The starting design was a 91-residue minibinder that lay with its second and third helices against a DUF4160 domain-containing protein from Gammaproteobacteria.

Target sequence: MAFLVPDFPGWGTDHVDFMLRLPCFTNHIEFPMPTISMFYGIVIYLYFYDDERDKLPHIHAKYQGMDASFSILDGSLLSGEIPPPKARLVQAWIEIRREDLLADWELAVNGQTPFLIDPLR

Starting binder sequence: GLAEFKAKLRRLRELLDEGDEEAALKVLADLMEDFMELYDELKRRKSPPPSPGSPPPGTPPPPFTEEEMDEAEDEFVEAIDEFLERRRRRS

Co-folded model of the target and the binder:
Amino acid sequence: MAFLVPDFPGWGTDHVDFMLRLPCFTNHIEFPMPTISMFYGIVIYLYFYDDERDKLPHIHAKYQGMDASFSILDGSLLSGEIPPPKARLVQAWIEIRREDLLADWELAVNGQTPFLIDPLR
Amino acid sequence: GLAEFKAKLRRLRELLDEGDEEAALKVLADLMEDFMELYDELKRRKSPPPSPGSPPPGTPPPPFTEEEMDEAEDEFVEAIDEFLERRRRRS
Repeated sequence: MAFLVPDFPGWGTDHVDFMLRLPCFTNHIEFPMPTISMFYGIVIYLYFYDDERDKLPHIHAKYQGMDASFSILDGSLLSGEIPPPKARLVQAWIEIRREDLLADWELAVNGQTPFLIDPLR
Repeated sequence: GLAEFKAKLRRLRELLDEGDEEAALKVLADLMEDFMELYDELKRRKSPPPSPGSPPPGTPPPPFTEEEMDEAEDEFVEAIDEFLERRRRRS
């Protein structure tokens, strides 16, 4: 069976579902949105190489299936929504961690893994 | 516990009234840590205890209710709003 899994002869698992026939599989479906912190049921994360490279520094917050983005520079809500009490907690955290968030932003836009930020500092 | 958290909230408000924003930021960071511990205590409570007559669980019940936690969160959010307002005026 030369093609139990098409294009399988001696090749790795990058094609897992074929198998390269769906190129979107091979790059970014598993692309992690690196989580940089978690608190109060909120997940804070970044994207590598965000959609628009000239965007201002920002983070993403996810809470119970809702998603929002916030400016690192001033904490303003940029897009999406999460419940207002949770948004305030994110904004307070940005004030406390702004320098670390900016460092993580620079790592992420350069394709480097951002570090975890301890919410307890 | 919850009483200590509320005492720190009062301290944060006092520092904001005094205009000591550096001290307020430190207390805010402590409050965020304390609130996370309260949040974790409440989450542990969601593990159902054994029925009556069973050995008690090794985890004591939390010292506060979900309603008390919601009230504390509202107070915390109000203090955060005041902190953020003062920051906007400073810039």

Binder helix 2 supplied a mostly hydrophobic face: L25, L28, A29 and M32 gathered around target I96, while M32, F35, M36 and Y39 met the target's loop residue Y40. Helix 3 followed the helical stretch from target P85 to E95, placing F76 on target L89 and I80 on target R88 and A92. Binder E73, D81 and R87 formed salt bridges with target K86, R88 and E95, respectively.

All structures and outcomes here were computed predictions, and none was confirmed by experiment. Each step made one or two swaps in the best binder so far, called the reference, and was judged against it.

## Step 1: L25R+M32L

With L25R+M32L, both in helix 2, the modelled interface improved. R25 kept the leucine's contact with target I96 and added hydrogen bonds to the backbone of target E95 and I96. L32 retained a backbone hydrogen bond to target Y40 and still touched A92 and I96, but lacked the methionine's packing against Y40 and W93. The new hydrogen bonds offered a plausible explanation, although neither swap was tested alone. The pair became the reference.

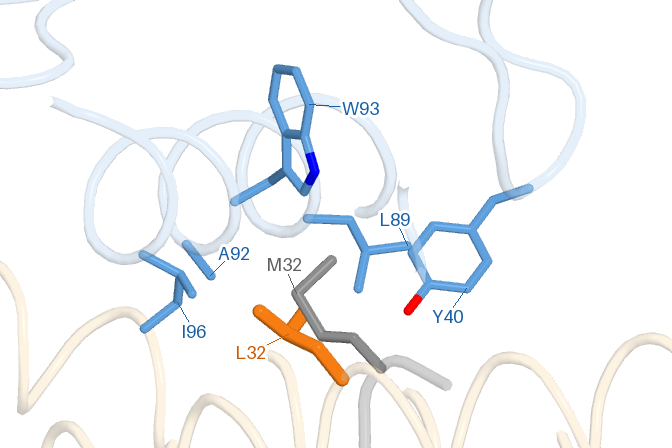
M32L beside target Y40, A92, W93 and I96, with the old side chain in gray, the new one in orange and target residues in blue. Each close-up shows one of several predicted models, with close polar atoms joined by dashes; a bond that most other predictions lack is treated as absent in the text.

## Step 2: E82L

E82L was predicted to be tolerated, with no clear gain or loss. Neither glutamate nor leucine at this helix 3 position made lasting contact with the target, which probably explained why removing the charge mattered so little. The reference kept E82.

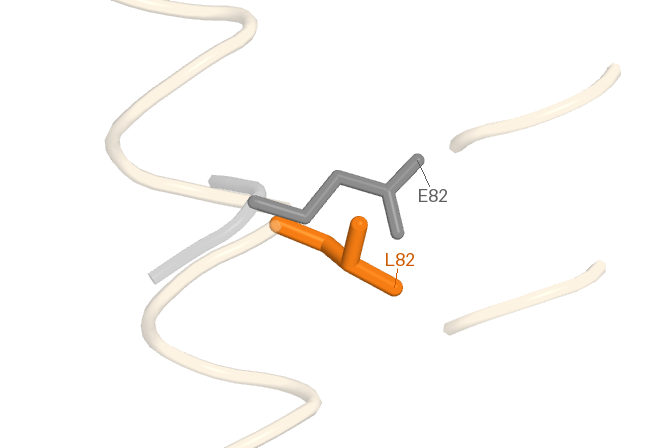
E82L, with no target residue near enough to be drawn.

## Step 3: L32Q+F76H

The modelled interface deteriorated sharply with L32Q+F76H. In the reference, L32 of helix 2 rested on target A92 and I96, and F76 of helix 3 on target L89. The variant could not be placed reliably on the target. Both swaps brought polar groups to a nonpolar surface, where shedding water would probably go uncompensated, but their shares of the loss could not be separated. Neither was kept.

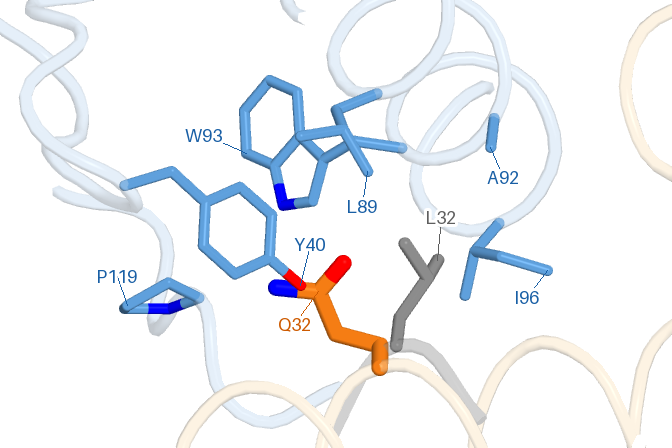
L32Q, overlaid on the reference pose, near target Y40, A92, W93 and I96.

## Step 4: F35N+F76N

F35N+F76N was predicted to be severely damaging. The two phenylalanines had converged on target L89 from different helices, with F35 also touching target Y40. With small, polar asparagines in their place, no dependable binding arrangement emerged. The likely cause was loss of the hydrophobic cover over L89, and the pair was discarded.

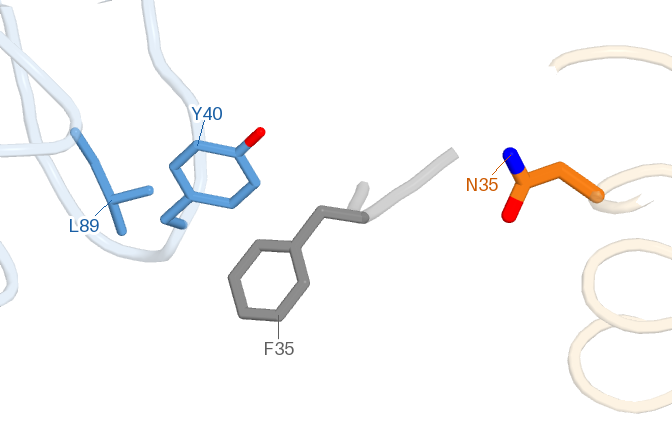
F35N, superimposed on the reference pose, with target Y40 and L89.

## Step 5: I80N

The single swap I80N made the modelled interface deteriorate greatly. From helix 3, the isoleucine had lain against target R88 and A92, whereas the variant's position on the target was uncertain. Asparagine is not much smaller than isoleucine, so the result suggested that nonpolar character mattered here. I80 stayed.

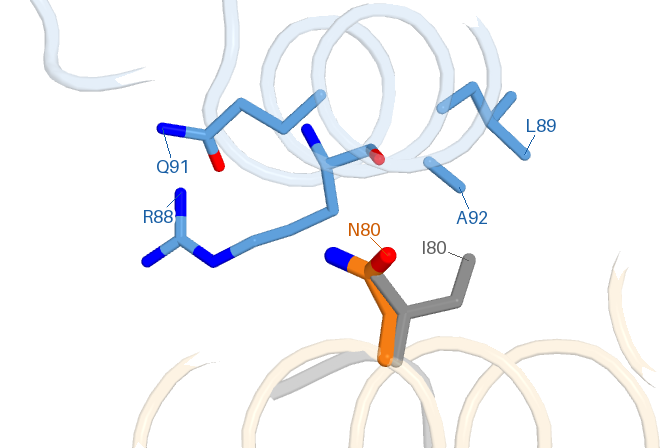
I80N, set onto the reference pose, facing target R88, L89, Q91 and A92.

## Step 6: A7P+F83Y

A7P+F83Y was predicted to be advantageous. Position 7, in helix 1, had no persistent target contact before or after, and Y83 in helix 3 leaned on target E95 just as the phenylalanine had. A tyrosine hydroxyl might suit this polar neighbourhood, but no new hydrogen bond appeared, and the contacts did not explain the gain. Both swaps passed into the reference.

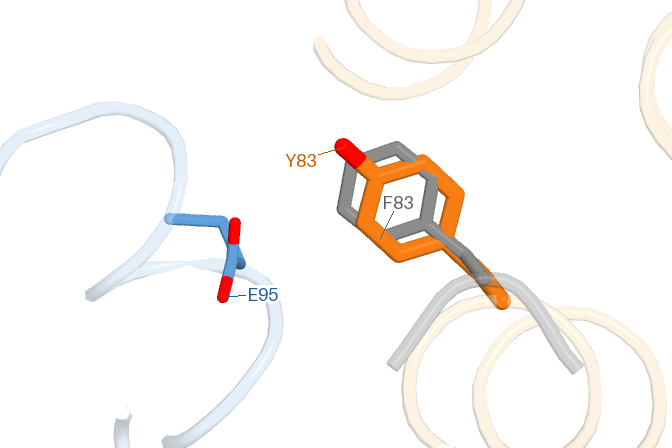
F83Y next to target E95.

## Step 7: M36V+E37W

After M36V+E37W in helix 2, the modelled interface deteriorated markedly. M36 had reached target F39, Y40, P119 and L120, of which valine retained only L120. Position 37 made no regular target contact as either residue. Nearby, binder L28 lost target I96, and binder L32 lost both its hydrogen bond to target Y40 and the packing against it seen in the current reference. Short, branched valine probably could not match methionine's reach, though a contribution from the tryptophan was not excluded. The pair was dropped.

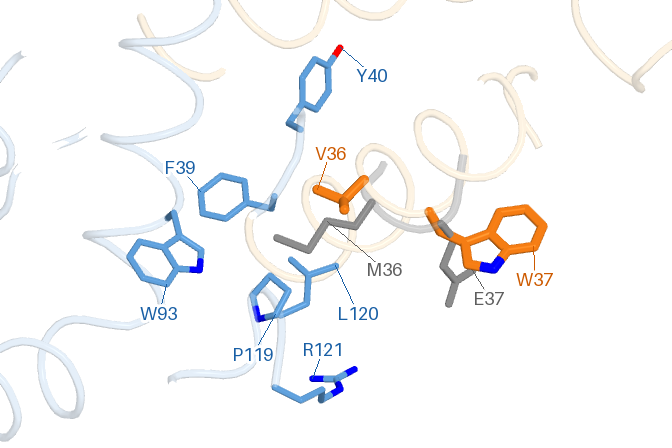
M36V+E37W with target F39, Y40, P119 and L120.

## Step 8: S51A

S51A left the modelled interface essentially unchanged. The position lay in a binder loop, and neither serine nor alanine engaged the target consistently, so the hydroxyl appeared dispensable. The reference retained S51.

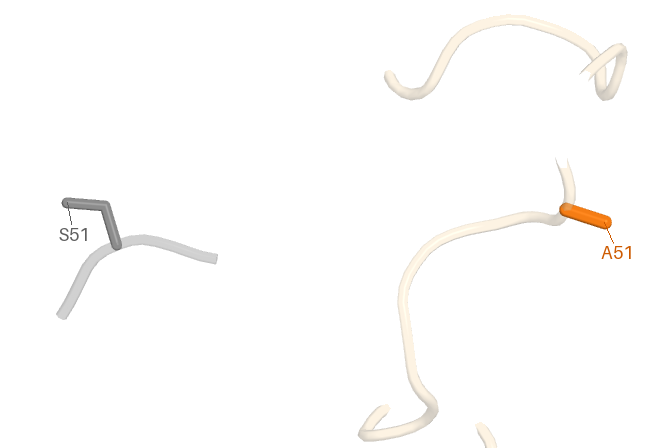
S51A, with the earlier binder overlaid on the new pose and no target residue within drawing range.

## Step 9: R25H+L32P

The helix 2 pair R25H+L32P was predicted to be highly damaging. R25 had hydrogen-bonded to the target backbone at E95 and I96, and L32 had sat among target Y40, A92 and I96. The variant gave no trustworthy placement. Histidine lacks arginine's reach, and proline tends to disrupt the middle of a helix, so either could have contributed. Neither was carried forward.

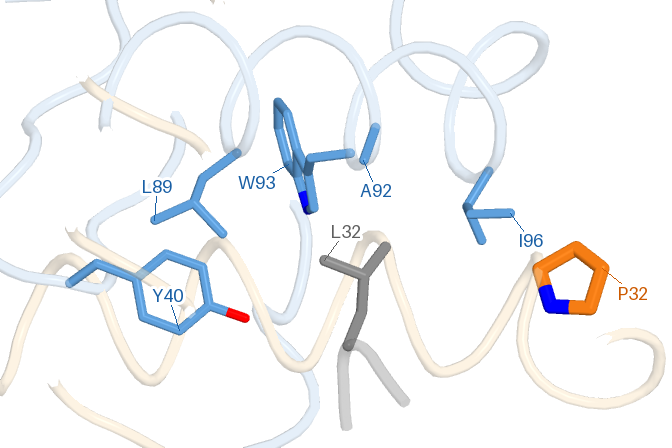
L32P, mapped onto the reference pose, among target Y40, A92, W93 and I96.

## Step 10: L32F+E33H

L32F+E33H was predicted to be tolerated, coming out about level with the reference. F32 kept the backbone hydrogen bond to target Y40 and the packing against Y40 and I96, while exchanging target A92 for F39 and W93. H33 touched target L120 as the glutamate had, and binder M36 gained a backbone hydrogen bond to target Y40. The site evidently had room for an aromatic ring, but the added contacts brought no net benefit, and the reference stood.

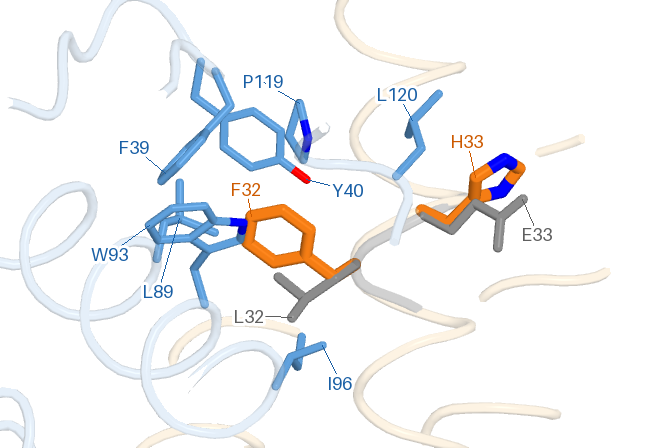
L32F+E33H against target F39, Y40, W93, I96 and L120.

## Step 11: L32K

With L32K alone, the modelled interface deteriorated steeply. Leucine had fitted against target Y40, A92 and I96, whereas the lysine variant found no convincing position. Since methionine, leucine and phenylalanine had all been accommodated, the probable obstacle was burying a charge in a hydrophobic site. L32 remained.

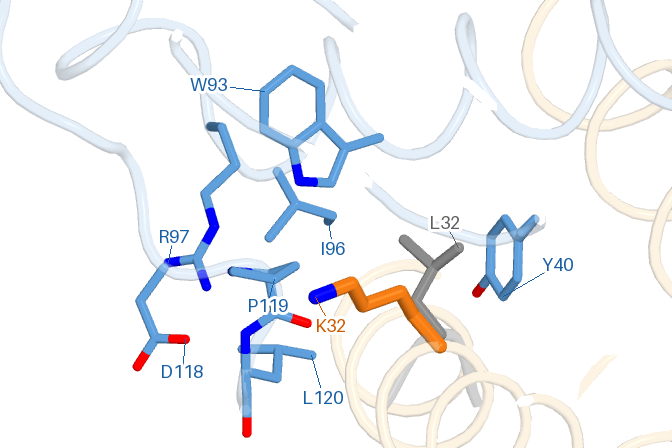
L32K, overlaid on the reference pose, near target Y40, W93, I96, R97 and D118.

## Step 12: F35Q

F35Q was predicted to be strongly damaging. Glutamine still touched target Y40 but no longer met L89, and binder L32 lost its hydrogen bond and packing with target Y40 while picking up W93. This isolated swap suggested that the phenylalanine ring both bridged two parts of the target and helped seat the neighbouring turn of helix 2. The swap was rejected.

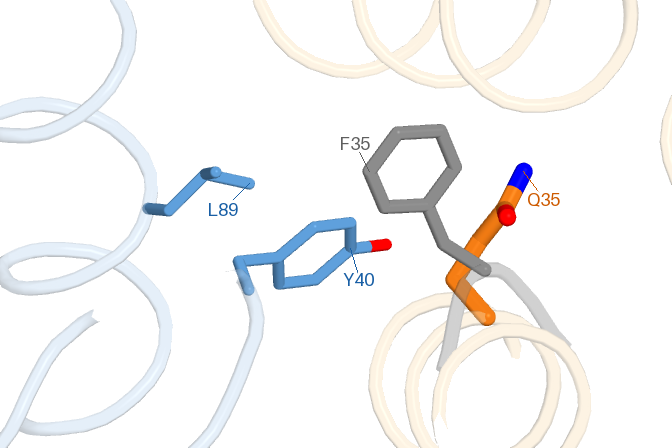
F35Q beside target Y40 and L89.

## Step 13: R25Y+A29I

R25Y+A29I caused a large deterioration in the modelled interface. Both original residues had touched target I96, with R25 also bonding to the target backbone, and the variant's placement was too uncertain to assign contacts. Tyrosine may have forfeited those bonds, or isoleucine may have crowded a space that suited alanine. The reference was unchanged.

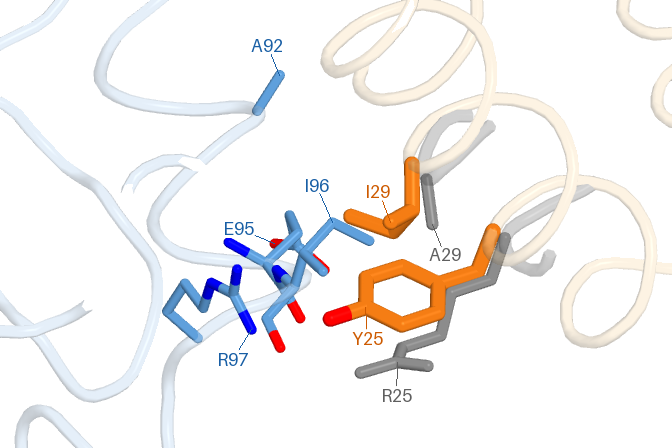
R25Y+A29I, superimposed on the reference pose, with target A92, E95, I96 and R97.

## Step 14: I80R

I80R was predicted to be very damaging. In the reference, I80 nestled against target R88, L89 and A92; with arginine, no reliable complex was obtained. A long, positive side chain could have been repelled by target R88, but loss of hydrophobic packing was the simpler inference, since it also fitted I80N. Isoleucine was retained.

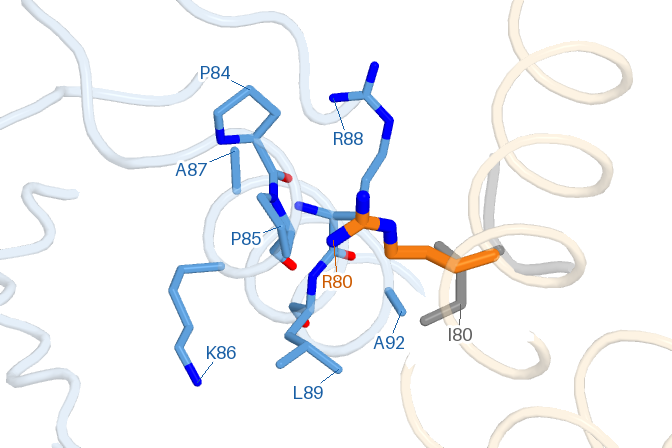
I80R, set onto the reference pose, near target P85, R88, L89 and A92.

## Step 15: F35R+E37Y

The modelled interface deteriorated severely under F35R+E37Y. F35 had spanned target Y40 and L89, E37 had lacked a stable partner on the target, and the variant could not be positioned with confidence. Given the result for F35Q, losing the ring was the likelier cause, although the tyrosine was not tested separately. Both swaps were set aside.

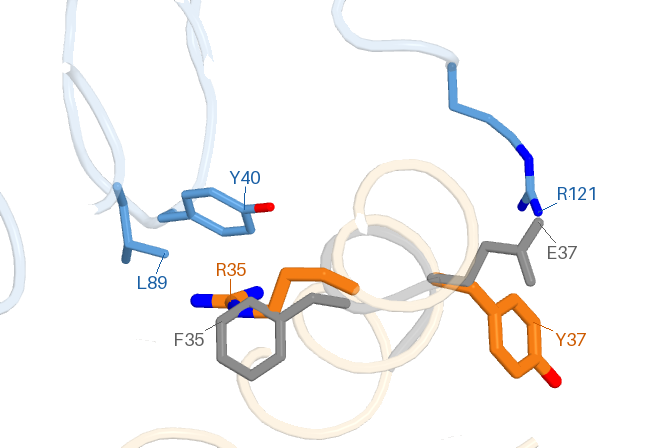
F35R+E37Y, mapped onto the reference pose, with target Y40, L89 and R121.

## Step 16: V77A

With V77A in helix 3, the modelled interface improved. Alanine kept valine's contacts with target P85 and R88, and binder E73 gained packing against target P85 and K86. Meanwhile, binder D81 stopped packing against target R88, and binder R25 lost its hydrogen bond to target I96 and came near the like-charged R98. The smaller, helix-favoring alanine may have let helix 3 settle more comfortably, though these mixed changes did not establish a cause. The swap was kept.

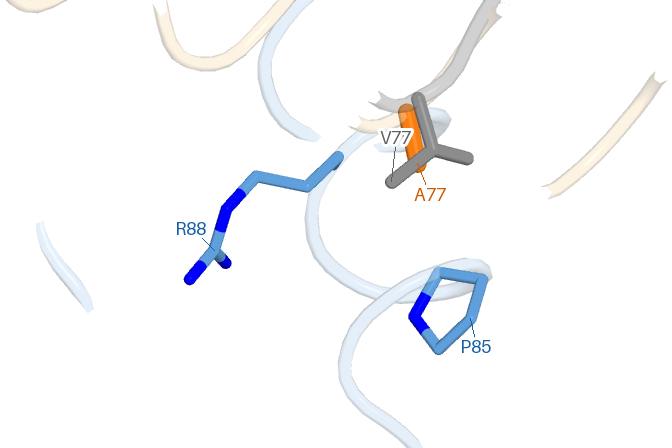
V77A beside target P85 and R88.

## The final design and what the target favored

The best design overall carried A7P+L25R+M32L+V77A+F83Y. Its modelled interface was greatly improved over the start and was predicted with confidence.

Final binder sequence: GLAEFKPKLRRLRELLDEGDEEAARKVLADLLEDFMELYDELKRRKSPPPSPGSPPPGTPPPPFTEEEMDEAEDEFAEAIDEYLERRRRRS

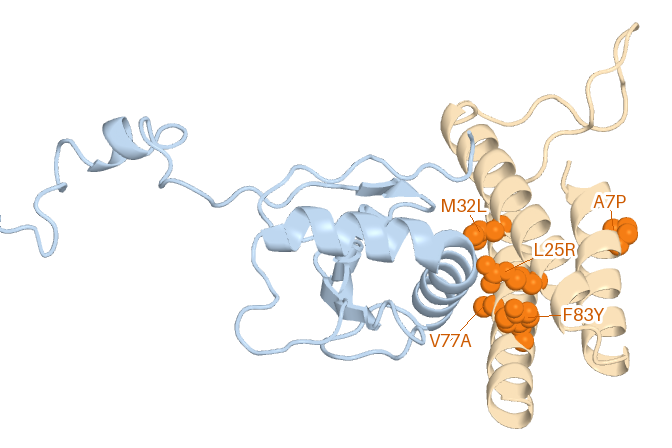
The final complex, with the target in pale blue, the binder in pale orange and the side chains changed from the start as orange spheres.

The predictions favored a hydrophobic centre covering target Y40, L89, A92, W93 and I96. Single swaps gave the clearest evidence, supporting a sizeable nonpolar residue at binder position 32, phenylalanine at 35 and isoleucine at 80. Paired swaps suggested, less firmly, keeping F76 on target L89, a long, flexible M36 reaching target F39, Y40, P119 and L120, and a small A29 beside target I96.

Around that centre, the predictions favored alanine over valine at binder position 77. R25, which hydrogen-bonded to the target backbone, and Y83, next to target E95, each belonged to an advantageous pair. The salt bridges from binder E73, D81 and R87 were present in both the starting and final designs, but were never tested. Swaps at the non-contacting positions 51 and 82 made little difference. Above all, the predictions argued against polar or charged side chains at binder positions 32, 35 and 80 and, more tentatively, against a shorter residue at 36 or a proline within helix 2.